The starting design was a 92-residue, four-helix minibinder against an RHS repeat protein from Pseudomonas.

Target sequence: MIKTSRTSIFQWIKILSIWRGAIPHYYTPPLYQFERDALVRLILKRTDDGITEYAYDTADNLLTINFTDIRGDQQGLNYIYDALGQLLSETNSAGLLRYDYDELGNLQTLTLPDQRQLNHLYYGSGHLHQINLGGRVISDFERGALHDEVLSTRTS

Starting design: SNLSKFSEKQKNIFEALVISAVLIWNEYGPSEEMDERIRELFKKAGLSKEELEAFIQMLDLFIEDNKGIFSEEDIEFLKNLKKIVEEELAKQ

Co-folded model of the target and the binder:
């Protein structure tokens, strides 16, 4: 079964990435101020918690989100996309999330800032075959040599 | 914000595992097979008790913050995911 008609994996990734950037995409009719550019794209949102600013690349992909709270403290997210508009990376103060796709556009690997990788293996048909915490990804784990232990078997 | 009590590492884990669970959902659809694959994902992810607790708390916030965006099916999936992770936490 494919569930892509309302919320695609690309939309899920974008929703999650934006939500973690401190200002959720929440329906709120009493939000005080929205500003849009000449292309009707949201560029600023003002709420009780602060100001969120949005910037786009020339292909209309959301490129940055910058939140400034009422005390002036800032949090920023930066996004990079491929030529097909698929999210390649998200960068924040804690590091980088990287997304790698196969030639068919299936999400192959999600790499966390600590270098742990979630790998997705597909049949030639494109059906998901396996998910694993990748082979010998050792760097950046506090217990680096245990990548298979983290996903495959756990005895505590 | 609502997310200020969670570390960036916790948020990264949340994002990665929700994405993986959605991929499982896309492949299997709502089914016992999907549920079993998601259980295996969280069992093998090796999350500590604290990481599982944070995951559940973030999932509650994520659902509440975005329920106006998501379809009924999306919300049902997320609630089912929460139930599975709660079961994993209980095994710890």
């Amino acid at each position: 079964m494919i569930k892509t008609s309302r919320t695609s994996i690309f939309q899920w990734i974008k929703i999650l990435s934006i939500w973690r950037g401190a200002i959720p995409h929440y329906y709120t009719p009493p939000l005080y101020q929205f500003e849009r550019d000449a292309l009707v794209r949201l560029i600023l949102k003002r709420t009780d918690d602060g100001i969120t600013e949005y910037a786009y690349d020339t292909a209309d992909n959301l490129l940055t989100i910058n939140f400034t709270d009422i005390r002036g403290d800032q949090q920023g997210l930066n996004y990079i996309y491929d030529a097909l508009g698929q999210l390649l990376s998200e960068t924040n103060s804690a590091g980088l999330l990287r997304y790698d796709y196969d030639e068919l556009g299936n999400l192959q690997t999600l790499t966390l800032p600590d270098q742990r990788q979630l790998n997705h293996l597909y049949y030639g048909s494109g059906h998901l075959h396996q998910i694993n915490l990748g082979g010998r990804v050792i760097s950046d784990f506090e217990r680096g040599a245990l990548h298979d232990e983290v996903l495959s078997t756990r005895t505590s | 914000s609502n997310l200020s009590k969670f570390s960036e590492k916790q948020k990264n884990i949340f994002e990665a595992l929700v994405i993986s669970a959605v991929l499982i959902w896309n492949e299997y659809g709502p089914s016992e097979e999907m549920d079993e694959r998601i259980r295996e994902l969280f069992k093998k992810a090796g999350l500590s008790k604290e990481e599982l607790e944070a995951f559940i708390q973030m999932l509650d916030l994520f659902i509440e913050d975005n329920k106006g965006i998501f379809s009924e099916e999306d919300i049902e999936f997320l609630k089912n995911l929460k139930k599975i992770v709660e079961e994993e936490l209980a095994k710890q």

The binder's first helix made most of the contacts, lying between a helical stretch of the target and its strands. Binder F14, V18, I19 and V22 met the target's I9, W12, L16 and W19, while binder E15 paired with target R20. The third and fourth helices added more cover over the target's two tryptophans. All structures and binding outcomes here were computed, and none was measured.

The first design combined R37→K, L41→I and D74→H, which raised predicted affinity over the start. R37 had made no lasting contact and L41 had only grazed the target, whereas K37 and I41 hydrogen-bonded along target residues I138 to D140 and rested against I138 and F141. H74 gave up a salt bridge to target K3 but still reached T7 and W12. The second helix had gained a foothold, though no single replacement could take the credit. This design became the current lead.

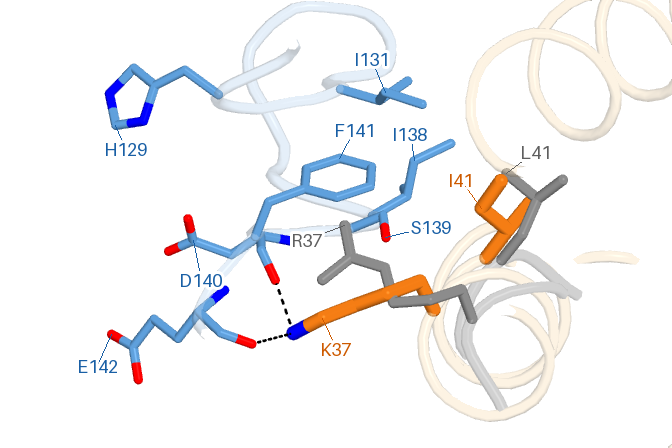
R37→K and L41→I near target I138, S139, D140 and F141, with old side chains in gray, new ones in orange and target residues in blue. Throughout, dashed lines are the polar contacts of just the one model drawn; the text counts only contacts that most of the models share.

The A45→E change hurt predicted binding and was dropped. Alanine's backbone had hydrogen-bonded to target R136. Glutamate lost that bond and lay against target L133, probably an uncomfortable neighbor for a charge.

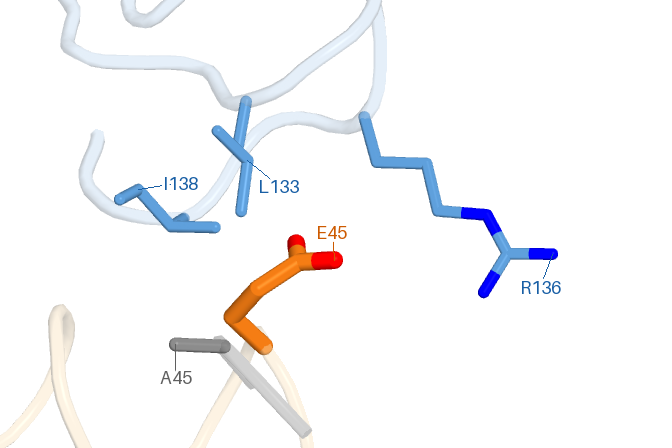
A45→E beside target L133, R136 and I138.

When E15→D, A16→R and V18→K were modeled together, the complex was greatly destabilized, and no reliable pose emerged. E15 had bonded to the target's S17, R20 and Y99, while A16 and V18 had touched its L110 and L16. Putting long, charged side chains against leucines may have been costly, but the three effects could not be separated.

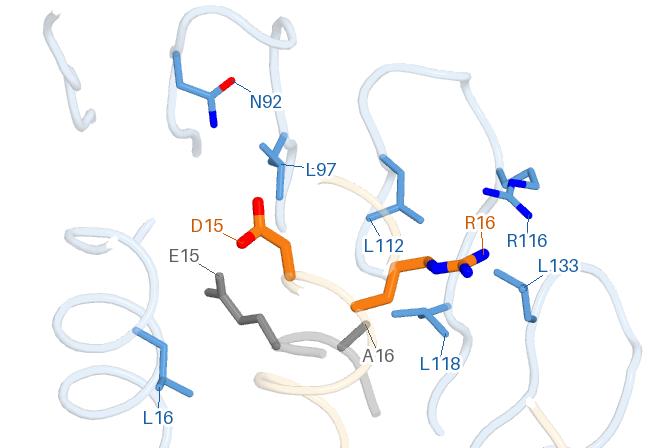
E15→D and A16→R among target L16, L97, L112 and L118.

Measured against the current lead, N12→S raised predicted affinity and was kept. Asparagine had hydrogen-bonded to target R20 and touched L97 and P113, and serine retained only the P113 contact. Nearby, binder E8 gained a hydrogen bond to target N92, and binder E15 settled against R20. The smaller side chain may have left its neighbors more room.

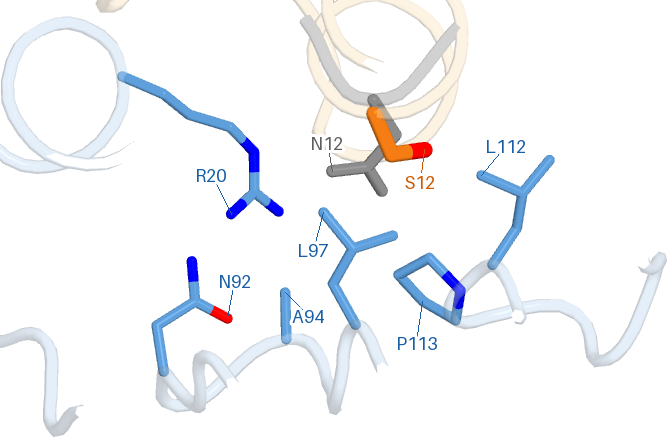
N12→S near target R20, L97 and P113.

The K44→Q replacement weakened binding in the model and was not adopted. Both side chains leaned on target I138, and Q44 added a backbone hydrogen bond to R136. Farther away, binder S20 lost its bond to target H120, but the local contacts offered no clear explanation.

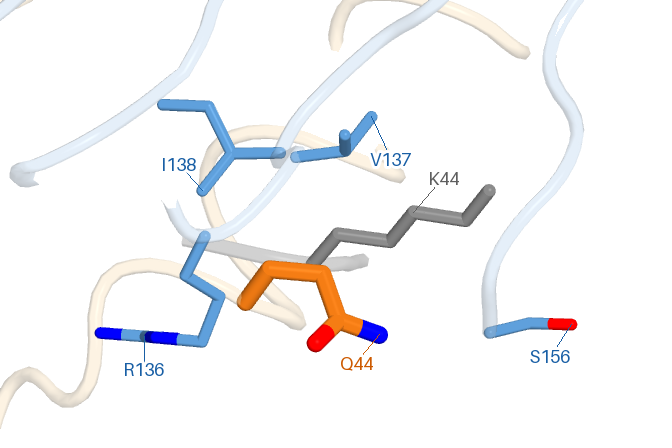
K44→Q beside target R136, V137 and I138.

Modeling F70→L left the complex about as stable as before, so the lead stood. Phenylalanine had covered target W12 and I15. Leucine reached only W12, but binder I69 picked up I15, perhaps making up the difference.

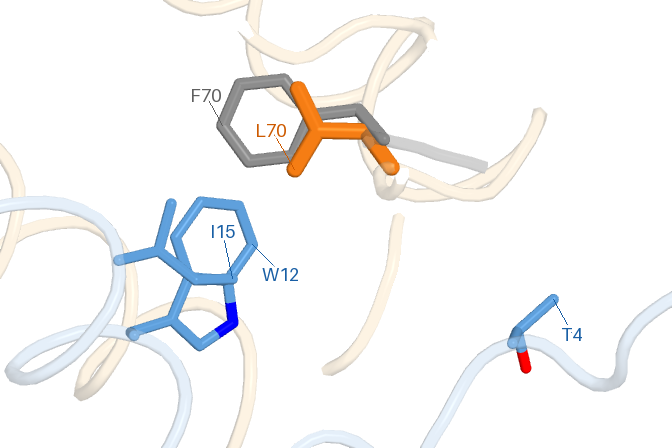
F70→L near target W12 and I15.

Relative to the lead, I69→L kept predicted affinity near baseline and was set aside. Neither side chain held a steady contact with the target in this comparison, so rearranging the branch had little to act on.

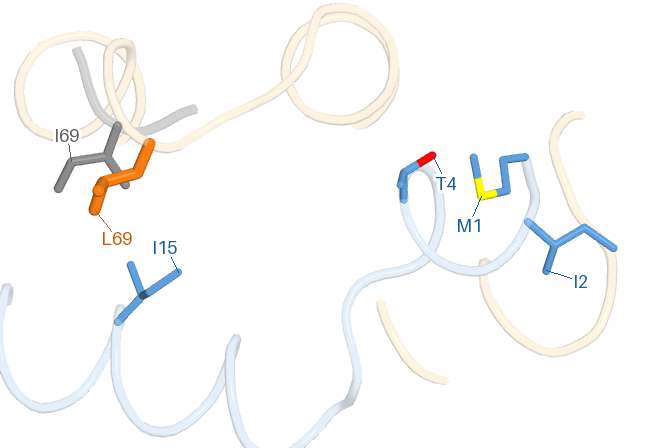
I69→L near target M1, I2, T4 and I15.

The K37→N change was unfavorable for computed binding, and lysine stayed. Asparagine still reached target S139 and F141 but lost lysine's hydrogen bond to the D140 backbone. Binder E40 also let go of that backbone, suggesting that the shorter side chain loosened the second helix's hold.

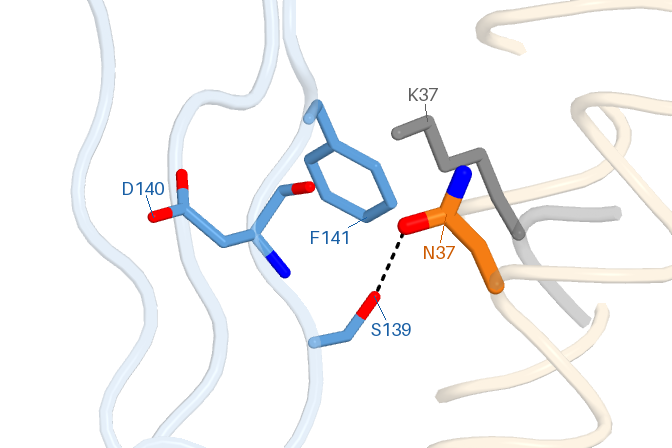
K37→N beside target S139, D140 and F141.

With V18→M, N66→F and L78→Y modeled together, the complex was much less stable, and the set was discarded. M18 shifted from target L16 to W12, F66 pressed on target I15 and W19 where asparagine had only brushed them, and Y78 added a hydrogen bond to W12. Meanwhile, binder L17, I19 and S20 lost their respective contacts with target L118, L16 and H120. The combined bulk may have unseated the first helix.

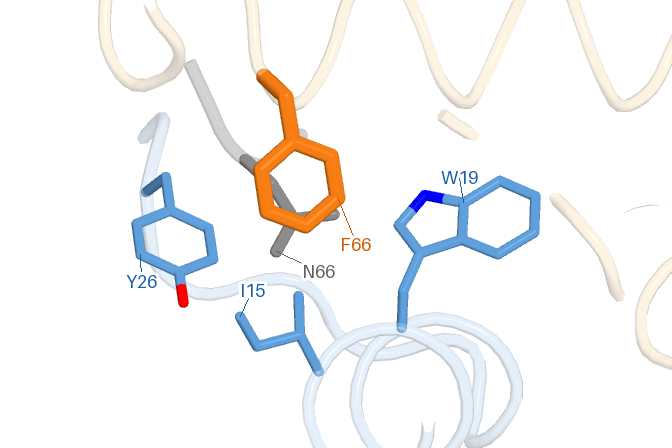
N66→F near target I15, W19 and Y26.

Compared with the lead, A16→W sharply lowered predicted affinity. Alanine had touched only target L110, while tryptophan also reached L112, L118 and L133. Those leucines looked like good company for an aromatic ring, yet binder L17, S20 and I24 lost their hold on target L118, H120 and I131. The ring probably acted as a wedge under the helix, and alanine was retained.

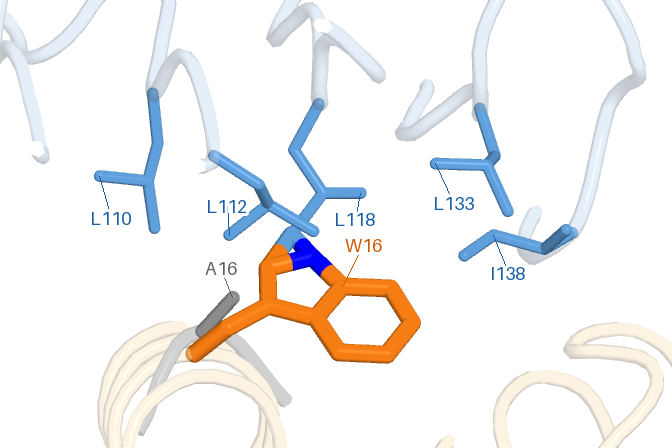
A16→W among target L110, L112, L118 and L133.

The combination of E15→F, L23→F and H74→M hurt predicted binding and was not carried forward. F15 found target Y79 and L87 but gave up the salt bridge to R20 and the hydrogen bond to Y99. F23 traded target H120 for Y101 and L107, and M74 lost the bond to target T7. The whole pose shifted, making it hard to blame any one replacement.

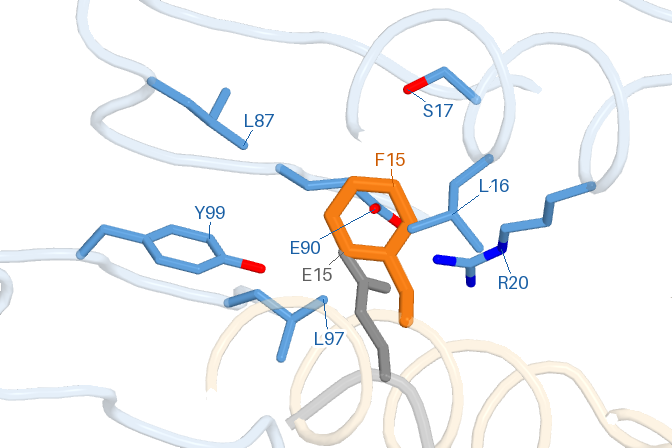
E15→F near target S17, R20, L87, E90 and Y99.

When E15→H was modeled alone, the complex was strongly stabilized, and this design became the lead. Glutamate had formed a salt bridge with target R20 but also sat close to the like-charged E90. Histidine hydrogen-bonded to both R20 and Y99 and kept the contacts with target L16, S17 and L97. Binder I13 and I19 gained hydrophobic contacts as well. The likely advantage was shedding the repulsion while keeping the polar bonds, which neither aspartate's charge nor phenylalanine's nonpolar ring would allow.

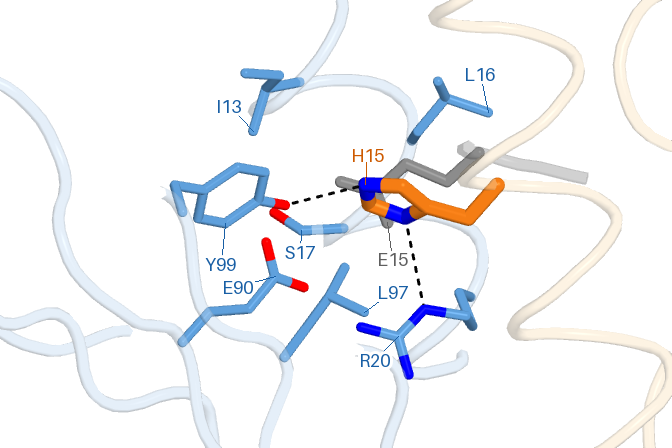
E15→H near target L16, S17, R20, E90 and Y99.

With that lead as the baseline, F62→I left predicted affinity about level and was not kept. Isoleucine lost phenylalanine's contacts with target W12 and I15 but held on to L16 and W19, which was apparently enough.

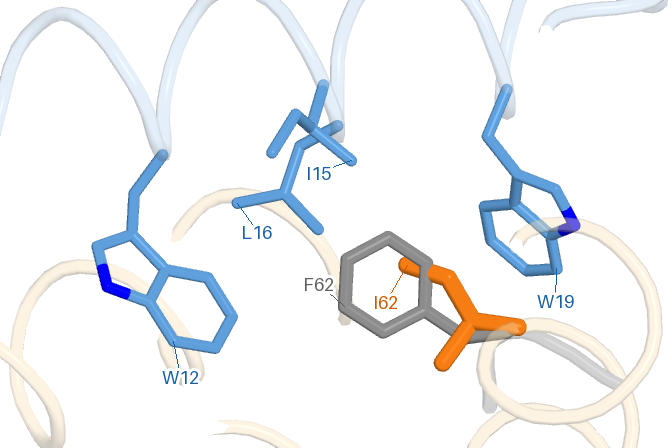
F62→I against target W12, I15, L16 and W19.

The F70→I change was roughly neutral for modeled binding, so phenylalanine remained. Isoleucine kept target I15 and released W12, the reverse of leucine's pattern. This loop position seemed to depend on neither contact individually.

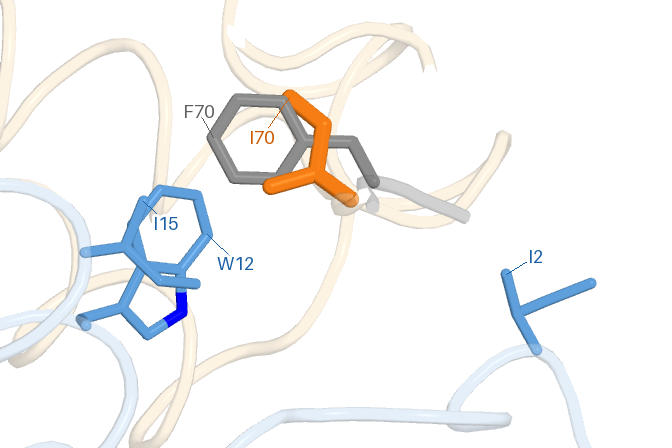
F70→I near target I2, W12 and I15.

Modeled as a group, I24→V, E27→A and E40→T greatly destabilized the complex and were dropped. V24 no longer reached target I131. A27 lost hydrogen bonds to target H127 and the L128 backbone, along with a salt bridge to R143, and T40 lost the bonds to target S139 and D140. Every side chain had been shortened, so the lost reach probably mattered, though each one's share was unknown.

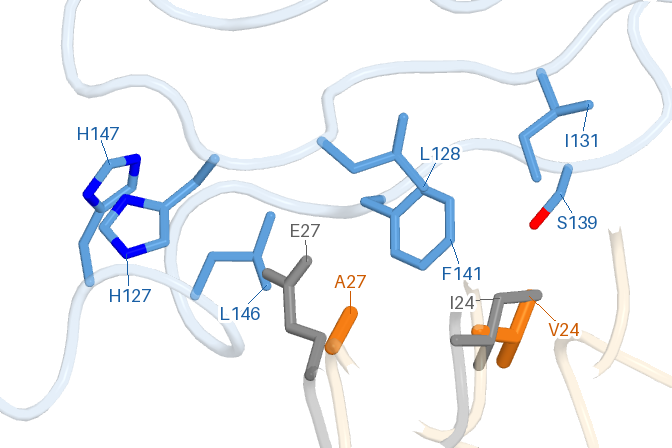
E27→A and I24→V near target H127, L128, I131 and F141.

Against the lead, L23→N lowered predicted affinity by a wide margin, and leucine stayed. Leucine had spanned target I9 and H120. Asparagine made a hydrogen bond to H120 but lost I9, and contacts farther along the helix slipped too. A polar bond seemed a poor substitute for a well-fitted hydrophobic side chain here.

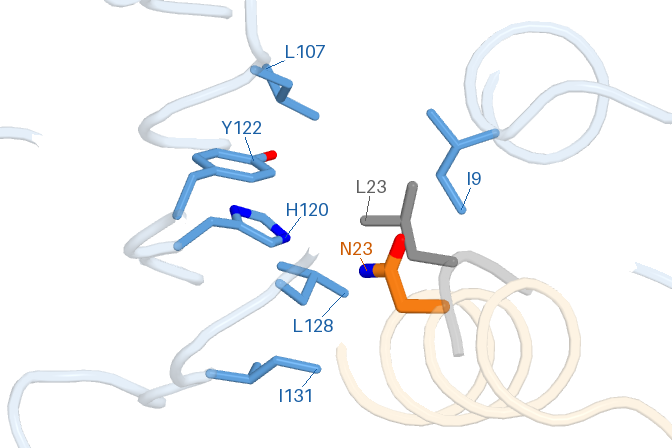
L23→N near target I9, L107 and H120.

The K37→V replacement badly hurt computed binding and was discarded. Valine still touched target F141, but the hydrogen bonds to S139 and D140 were gone, and binder L17, I19 and E27 lost contacts too. Together with the arginine and asparagine versions, this suggested that lysine's particular reach and shape suited the site.

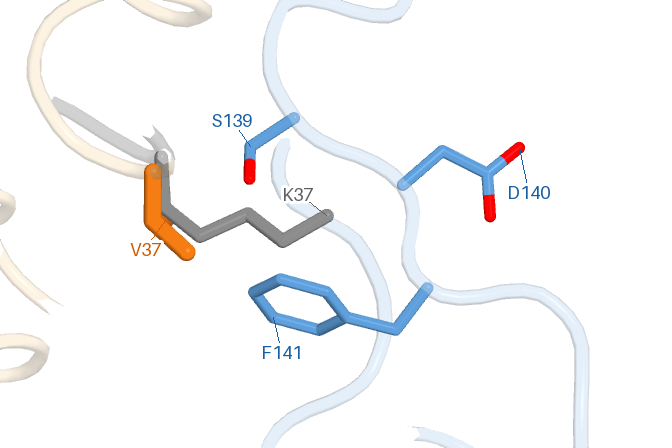
K37→V beside target S139, D140 and F141.

When F77→T was modeled, the complex was essentially unaffected, and the lead stood. Phenylalanine had only skimmed target W12 and threonine made no lasting contact, so there was little to lose.

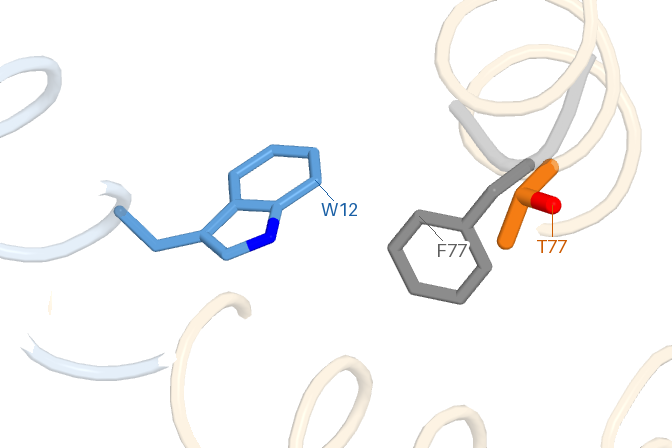
F77→T near target W12.

The best design overall was the one that introduced E15→H, carrying N12→S, R37→K, L41→I and D74→H with it. It was predicted to bind far better than the start, with a confidently modeled interface.

Final design: SNLSKFSEKQKSIFHALVISAVLIWNEYGPSEEMDEKIREIFKKAGLSKEELEAFIQMLDLFIEDNKGIFSEEHIEFLKNLKKIVEEELAKQ

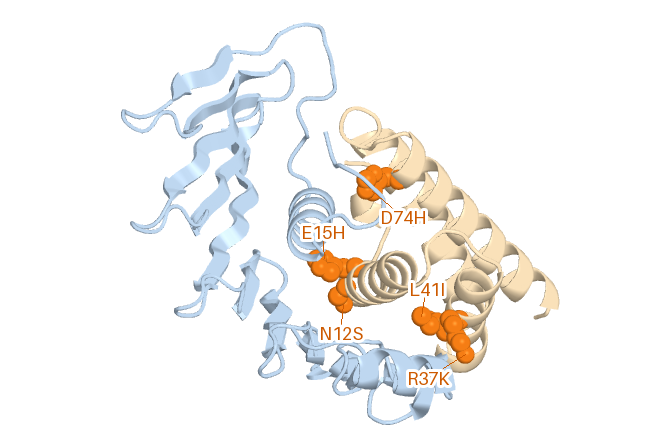
The whole final complex, with the target in pale blue, the binder in pale orange and side chains that differ from the start as orange spheres.

For this target, the predictions favored a closely seated first helix, with hydrophobic residues at binder positions 14, 18, 19, 22 and 23 against the target's I9, W12, L16 and W19. They favored small side chains at 12 and 16, leucine at 23, and histidine at 15 to bond with target R20 and Y99 without repelling E90. A second hold came from binder K37, E40, I41 and K44 along target I138 to F141, with alanine preferred at 45. Binder I24 and E27 linked to target I131, H127 and R143, though they were only tested in a group.

The models tolerated smaller hydrophobic residues at binder positions 62 and 70, and were indifferent to the replacements at 69 and 77. They disfavored bulk at 16, a polar residue at 23, charge at 45, glutamine at 44 and shorter side chains at 37. Across these designs, new contacts at one position tended to be a poor bargain whenever the rest of the first helix lost its fit.